Antibody Fv variants against a DUF2147 domain-containing protein

The target is a DUF2147 domain-containing protein from Alphaproteobacteria: MMTIFRKTILGVAAIAMTGMGASTAAFADNADEVLGTWLRPNFGWHIEFAMCKDDPSKMCGEVISGEGTDKTTGGPVVGVKMLFNMHKSDDGSKWIGKMYDPKGGGTYYGKVKLLEDGRTKMSGCMMKVACKSEKWTRVVAD

The starting Fv, numbered sequentially along each chain: VH: QVQLVQSGAEVKKPGASVKVSCKAFGYDITHSAIHWVRQAPGQGLEWVGWIFFFWGSTNYAQKFQGRVTMTRDTSISTAYMELSRLRSDDTAVYYCARTVYDDNGMDIWGQGTMVTVSS VL: DIQMTQSPSSVSASVGDRVTIACRASESVDNDLNWYQQRPGKAPQLLIYAASTLHSGVPSRFSGSGSGTDFTLTINSLQPEDFATYYCQQTRRPPFTFGGGTKLEIK

A model of the two together, with the target as the first chain:
Amino acid sequence: MMTIFRKTILGVAAIAMTGMGASTAAFADNADEVLGTWLRPNFGWHIEFAMCKDDPSKMCGEVISGEGTDKTTGGPVVGVKMLFNMHKSDDGSKWIGKMYDPKGGGTYYGKVKLLEDGRTKMSGCMMKVACKSEKWTRVVAD
Amino acid sequence: QVQLVQSGAEVKKPGASVKVSCKAFGYDITHSAIHWVRQAPGQGLEWVGWIFFFWGSTNYAQKFQGRVTMTRDTSISTAYMELSRLRSDDTAVYYCARTVYDDNGMDIWGQGTMVTVSS
Amino acid sequence: DIQMTQSPSSVSASVGDRVTIACRASESVDNDLNWYQQRPGKAPQLLIYAASTLHSGVPSRFSGSGSGTDFTLTINSLQPEDFATYYCQQTRRPPFTFGGGTKLEIK
Repeated sequence: MMTIFRKTILGVAAIAMTGMGASTAAFADNADEVLGTWLRPNFGWHIEFAMCKDDPSKMCGEVISGEGTDKTTGGPVVGVKMLFNMHKSDDGSKWIGKMYDPKGGGTYYGKVKLLEDGRTKMSGCMMKVACKSEKWTRVVAD
Repeated sequence: QVQLVQSGAEVKKPGASVKVSCKAFGYDITHSAIHWVRQAPGQGLEWVGWIFFFWGSTNYAQKFQGRVTMTRDTSISTAYMELSRLRSDDTAVYYCARTVYDDNGMDIWGQGTMVTVSS
Repeated sequence: DIQMTQSPSSVSASVGDRVTIACRASESVDNDLNWYQQRPGKAPQLLIYAASTLHSGVPSRFSGSGSGTDFTLTINSLQPEDFATYYCQQTRRPPFTFGGGTKLEIK
């Protein structure tokens, strides 16, 4: 205990973090707060954000309920993937990757960030810099 | 196949305006950005600005602010660049070029439109 | 504005040579850098985007490397059709500026 304190209280995080990247998981906890179900208010869609089945280090998003059609296929919007293998930004503040909007049929450079008020800011960008955004609200299961 | 076709060469006097068109064939232009790039004779490439076809939003290099207007007509898949108050150093080939969402490369270019400004 | 500096402005080389062209940005552009080839009298053609990704149909003798501010286009085993002018371009933020160009001439 004293040895840990003398050496690692100036570096104690390394000892408390004996698991594989537990300290990096602490930073990821803030970005991981976007996981769950979100309401796209203008359309009434529920979109589930979850780790991707084929790569659990990445985040995916899929429409799980709502009315309307996918512009690209003409089929139902339910089941359409909107977020594709999103990765965390270097500073851990947001998720970045491919984003598809079935309303207009466009694919964008996507950014997903949790806001201080508990909403997510969903940004779709052309050329990574010309962006439009929406704010989605968490769907809380009772 | 996929191409951008530009309007023909123009000869203008100083003080006039020119409007160059860029029509898309073989793909849906809706979710692309259309850039305008010019090249004066014997010189390098100069970015003029861009229009995102779906939103109609534009961005212009500061050098052209107040003289350039980029527009589009969604019904005929055509983008336009209008440059006003022409001067002799506006003499150049004007290219349109597209980008799509995630690679940022201008992968399809028009053939260019020569604009000559002389008295 | 982000300034893009290419060097050299021209280079003379022979078929079969290896040529390296440098591009430097005045601030970090991460990997948002493209390379174009322009043959005389023709529109530019995309070679490389995202610093190192070959565009579809571009021969494997072309490669790009670098990130941040310093970038390199390499042409291994030059072919007659490679004698052209080459431009880098940053796409980090508008205006999406080009380098001044590098003219590759036959020796």

Nothing here is measured experimentally; all structures and binding effects are computational predictions.

With heavy Ser32Arg + Asn104Pro introduced, predicted affinity falls sharply. In the starting design, the first parent, Ser32 in CDR-H1 grazes target Met126, and Asn104 in CDR-H3 has no stable contact. The variant cannot be placed reliably on the target. A bulky charge near the methionine or a proline constraining the loop could be responsible, but the pair does not separate them.

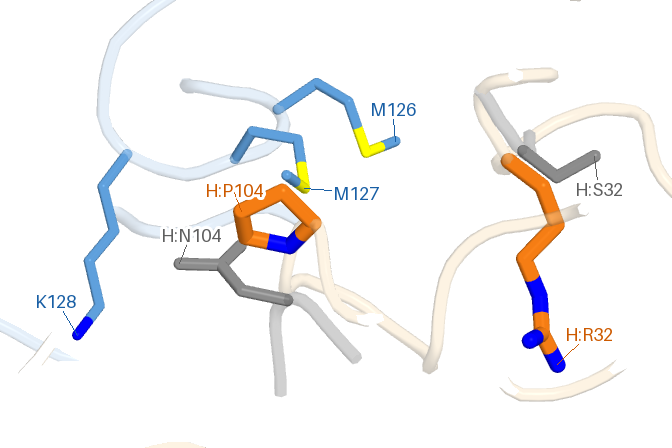
Heavy Ser32Arg + Asn104Pro overlaid on the parent's pose near target Met126, Met127 and Lys128, with old side chains gray, new ones orange and target residues blue. Each close-up shows one of several predicted models, with close polar atoms joined by dashes; some don't hold up in repeat predictions, and the text doesn't count them.

Engineered into the parent, heavy Ser32Gly greatly loosens predicted binding. Serine's marginal contact with target Met126 seems too small to explain this, and the variant has no dependable pose to inspect. Since glycine frees the backbone, serine may matter mainly for the shape of CDR-H1.

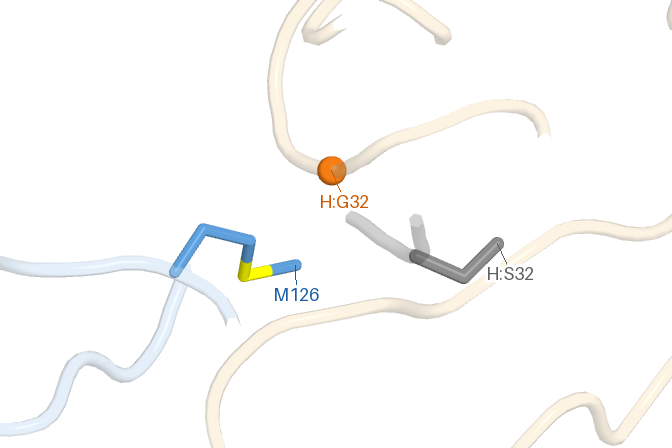
Heavy Ser32Gly beside target Met126.

The light Arg93Val variant keeps about the same predicted affinity. Arginine in CDR-L3 only brushes target Val129, and valine makes no lasting contact, so this side chain appears to contribute little to the interface. The parent retains arginine.

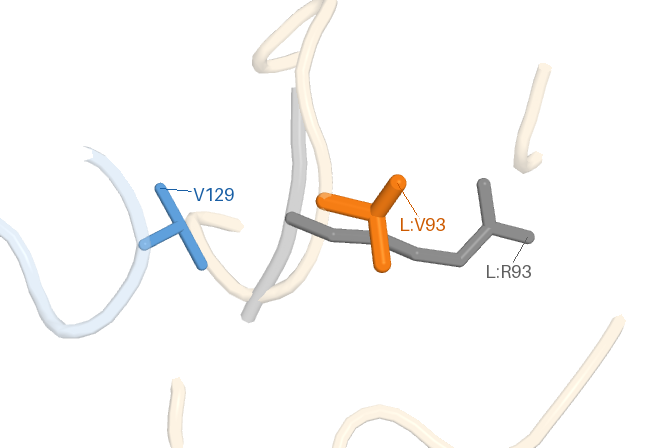
Light Arg93Val beside target Val129.

Light Thr91Val seems to hurt binding in the predictions. This CDR-L3 threonine rests against target Met127, whereas with valine the binding geometry is uncertain. The two side chains are nearly the same size, which suggests that the hydroxyl matters, perhaps within the antibody itself.

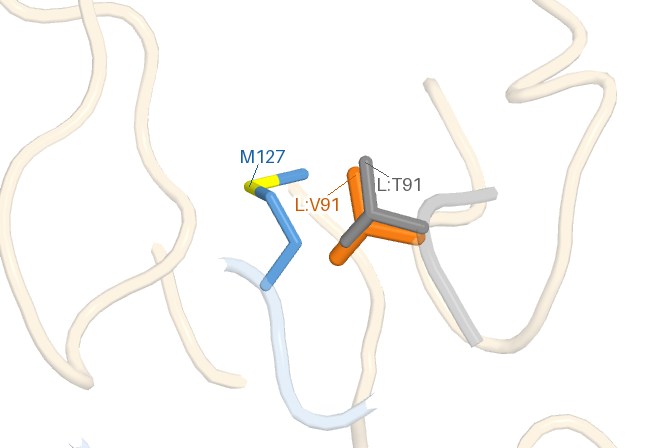
Light Thr91Val beside target Met127.

Binding after heavy Ala33Val + Asn104Ser is predicted to improve, and this variant becomes the parent. Ala33 in CDR-H1 scarcely reaches target Met126, while valine sits against both Met126 and Met127. Heavy position 104 has no stable contact before or after. Elsewhere, heavy Trp50 loses target Met126, light Thr91 loses target Met127, and light Phe96 loses target Val129. A larger nonpolar side chain plausibly suits the methionines, but neither substitution is tested alone, so the gain belongs to the pair.

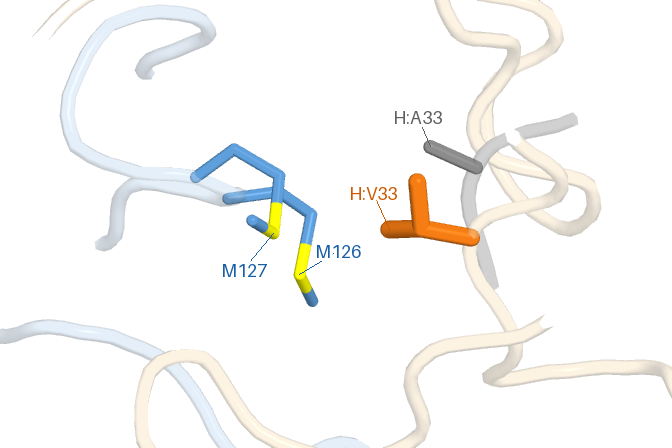
Heavy Ala33Val beside target Met126 and Met127.

With heavy Trp55Phe introduced, computed affinity drops steeply. The CDR-H2 tryptophan spans target Tyr108, Ala130, Cys131 and Lys132, all in strands, and the phenylalanine variant finds no convincing pose. Aromatic character alone appears insufficient; covering this surface may take the broader indole ring.

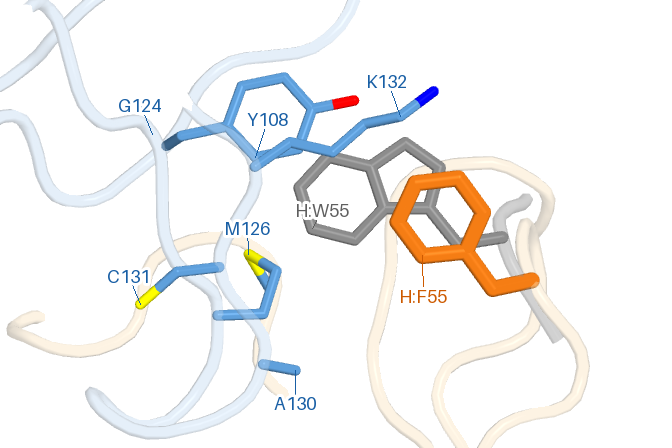
Heavy Trp55Phe among target Tyr108, Ala130, Cys131 and Lys132.

Built into the parent, heavy Phe52Trp greatly weakens modelled binding. Phe52, also in CDR-H2, lies against target Tyr108 and Met126, and with tryptophan there the complex is poorly defined. The larger ring may crowd a spot where heavy Trp55 already meets the same tyrosine.

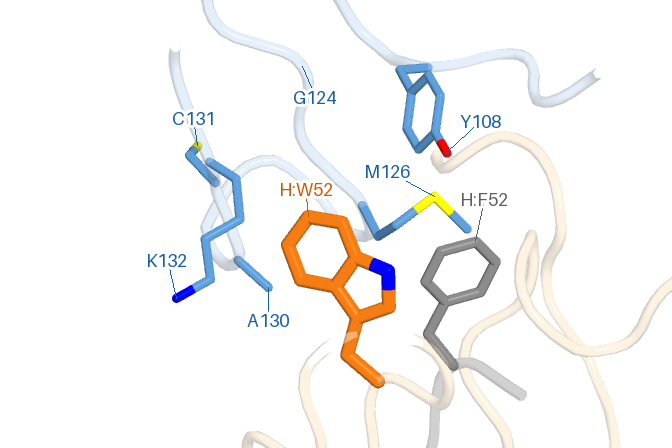
Heavy Phe52Trp near target Tyr108, Met126 and Ala130.

The heavy Phe52Val variant loses predicted affinity. Valine keeps the contact with target Met126 but gives up Tyr108. Heavy Trp55 also picks up target Met126, and light Arg92 comes close to target Lys128, bringing positive charges together. Either the lost aromatic contact or that repulsion could contribute, and the parent is unchanged.

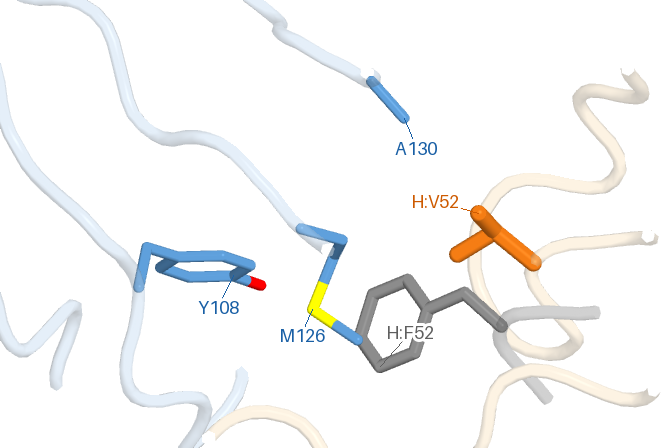
Heavy Phe52Val near target Tyr108, Met126 and Ala130.

Heavy Trp55Gln appears to hurt predicted binding badly. Tryptophan's contacts with target Tyr108 and Ala130 through Lys132 give way to an unreliable pose. Glutamine can donate a hydrogen bond as indole does, but lacks its wide nonpolar face, again suggesting that ring area matters.

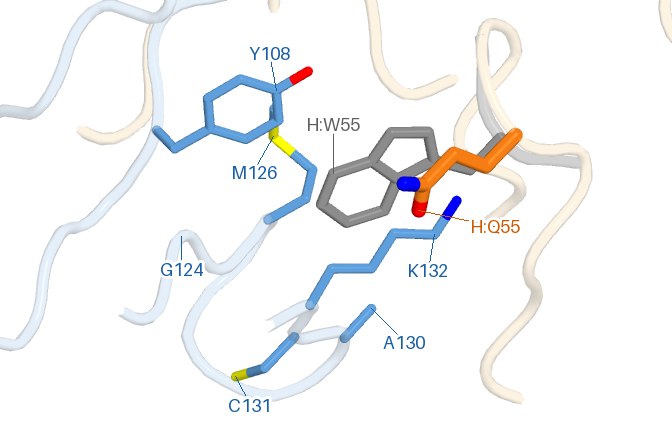
Heavy Trp55Gln overlaid on the parent's pose among target Tyr108, Ala130, Cys131 and Lys132.

Binding after heavy Asp103Ile is computed to improve, and the substitution joins the parent. Neither aspartate nor isoleucine at this CDR-H3 position holds a contact with the target, although light Thr91 regains target Met127. Direct contacts do not explain the gain; removing the charge or adding a branched side chain may alter how the loop sits.

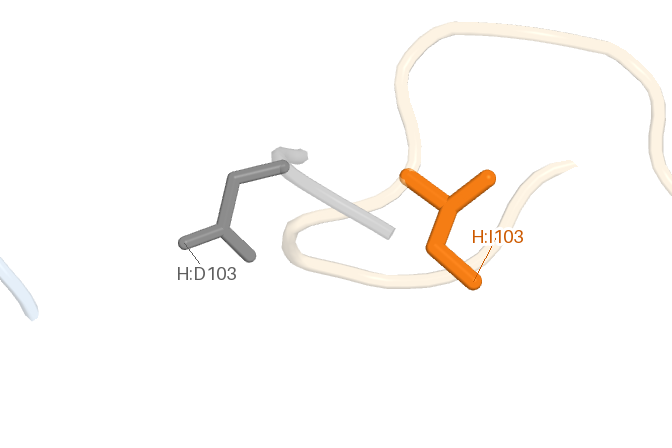
Heavy Asp103Ile, with no target residue near enough to draw.

With heavy Phe54Trp introduced, predicted affinity falls. The CDR-H2 phenylalanine skims target Gly104 and Tyr108, while tryptophan skims only Tyr108. Heavy His31 gains a hydrogen bond to target Tyr108, and heavy Tyr101 gains contact with target Met126, so the contacts do not readily account for the loss. The larger ring may fit less well beside the target's glycine-rich turn.

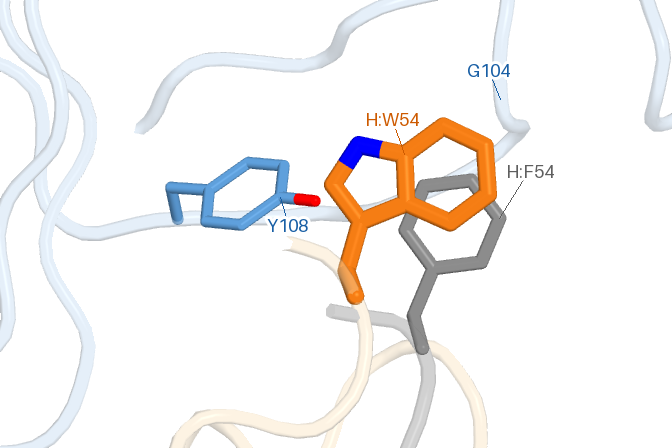
Heavy Phe54Trp beside target Gly104 and Tyr108.

Engineered into the parent that now carries heavy Ile103, heavy Phe52Val tightens predicted binding and is carried forward. Valine again keeps target Met126 and gives up Tyr108. This time heavy Trp55 gains target Ala130, and no new approach of light Arg92 to target Lys128 appears. The same substitution is unfavorable with heavy Asp103, so its value depends on the background, and losing the tyrosine contact is not decisive by itself. The smaller side chain may leave heavy Trp55 room to settle.

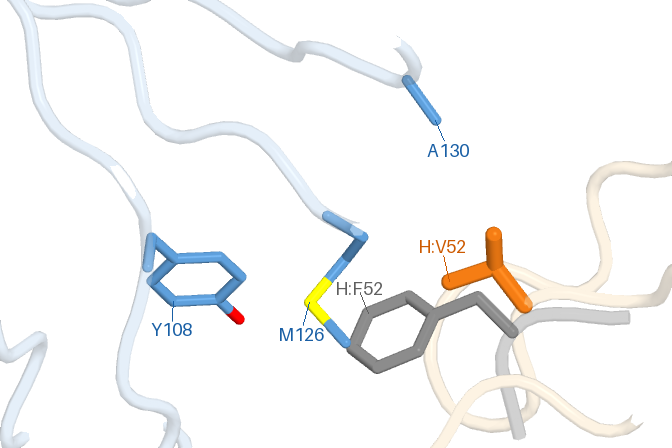
Heavy Phe52Val with target Tyr108, Met126 and Ala130.

The heavy His31Tyr + Ser104Trp variant loses much of its predicted affinity. In CDR-H1, tyrosine preserves histidine's hydrogen bond to the backbone of target Gly104 and its contacts with Gly105 and Gly106. In CDR-H3, serine only grazes target Met127, whereas tryptophan presses against Tyr109, Met127 and Lys128, and heavy Tyr101 loses its own contact with target Tyr109. Tryptophan may be displacing a useful neighbor, though neither substitution can be blamed alone.

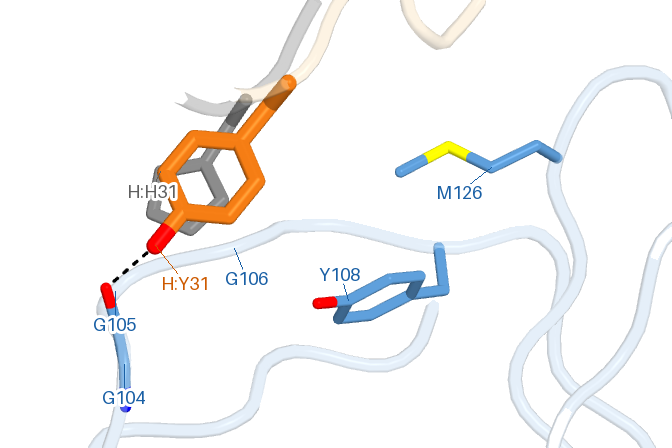
Heavy His31Tyr near target Gly104, Gly105, Gly106 and Tyr108.

Heavy Trp50Gln + Trp55Val looks very damaging to modelled binding. In the parent, Trp50 covers target Met127, Val129 and Ala130, while Trp55 covers Tyr108, Met126 and Ala130 through Lys132. Without these CDR-H2 rings, no trustworthy pose emerges. Lost nonpolar surface is a likely cause, but other replacements of Trp55 are very costly alone, so the share due to Trp50 is unknown.

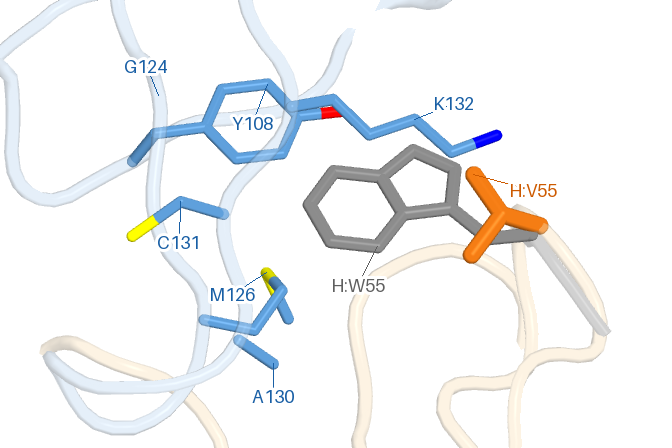
Heavy Trp55Val overlaid on the parent's pose among target Tyr108, Met126, Ala130, Cys131 and Lys132.

Binding after heavy Tyr101Lys is predicted to be greatly reduced. The CDR-H3 tyrosine lies across target Lys98, Thr107, Tyr108 and Tyr109. Lysine keeps only the packing against Thr107 and puts its positive charge near target Lys98. Light Thr91 and Pro94 also lose target Met127 and Val129, respectively. Repulsion and the missing ring probably both contribute.

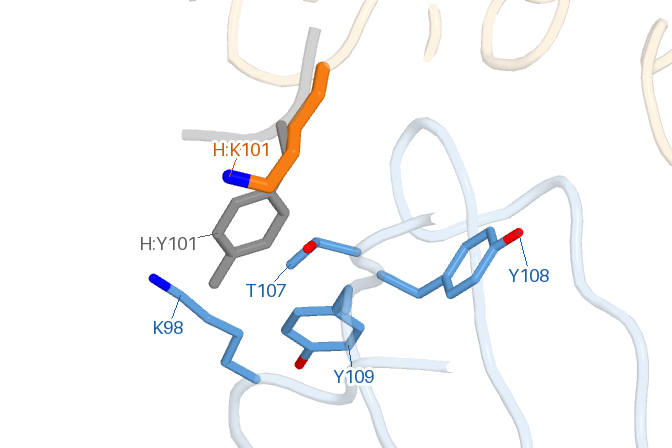
Heavy Tyr101Lys among target Lys98, Thr107, Tyr108 and Tyr109.

With light Phe96Pro introduced, computed affinity falls. The CDR-L3 phenylalanine rests on target Met127, while proline makes no persistent contact. The substitution probably removes part of the nonpolar enclosure around that methionine, and may also reshape the loop.

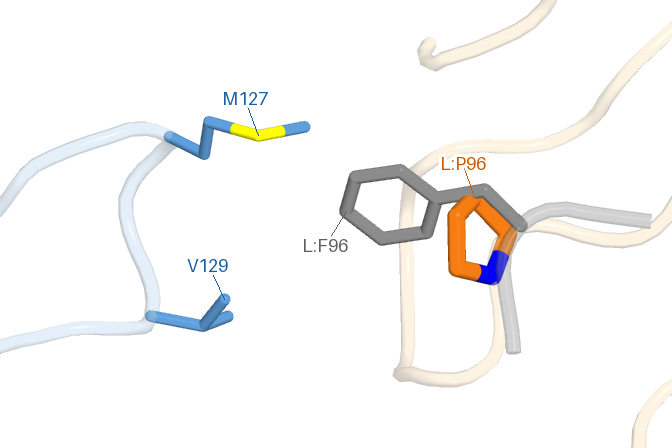
Light Phe96Pro beside target Met127 and Val129.

The best design overall carries heavy Ala33Val + Phe52Val + Asp103Ile + Asn104Ser, with the light chain unchanged. It ranks far above the start in predicted binding, and its interface is modelled with confidence.

Its sequence: VH: QVQLVQSGAEVKKPGASVKVSCKAFGYDITHSVIHWVRQAPGQGLEWVGWIVFFWGSTNYAQKFQGRVTMTRDTSISTAYMELSRLRSDDTAVYYCARTVYDISGMDIWGQGTMVTVSS VL: DIQMTQSPSSVSASVGDRVTIACRASESVDNDLNWYQQRPGKAPQLLIYAASTLHSGVPSRFSGSGSGTDFTLTINSLQPEDFATYYCQQTRRPPFTFGGGTKLEIK

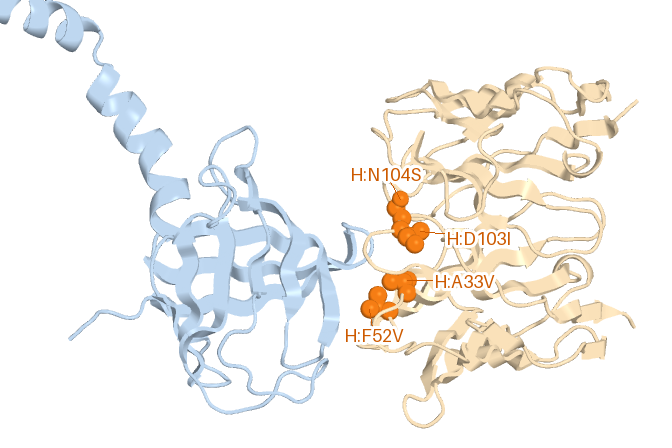
The whole final complex, with the target pale blue, the binder pale orange and side chains that differ from the start as orange spheres.

The predictions favor a binder that surrounds target Met126, Met127, Val129 and Ala130 with largely nonpolar side chains. Heavy Val33, Trp50, Val52 and Thr99 and light Thr91, Pro94 and Phe96 do that work here. The target's strands call for broad aromatics: tryptophan at heavy 55, against target Tyr108 and Ala130 through Lys132, and tyrosine at heavy 101, against target Lys98 and Thr107 through Tyr109. Heavy His31 hydrogen-bonds to the backbone of target Gly104, heavy Phe54 rests on the same glycine, and light Asp32 forms a salt bridge with target Lys128, although no variant isolates either polar contact.

The predictions disfavor shrinking heavy Trp55, placing a positive charge near target Lys98, enlarging heavy 52 or 54 to tryptophan, and putting glycine at heavy 32, valine at light 91 or proline at light 96. Extra contacts alone do not ensure better predicted binding, and positions off the interface can matter: isoleucine is favored over aspartate at heavy 103, and valine at heavy 52 is favored only in the variant that also carries that isoleucine.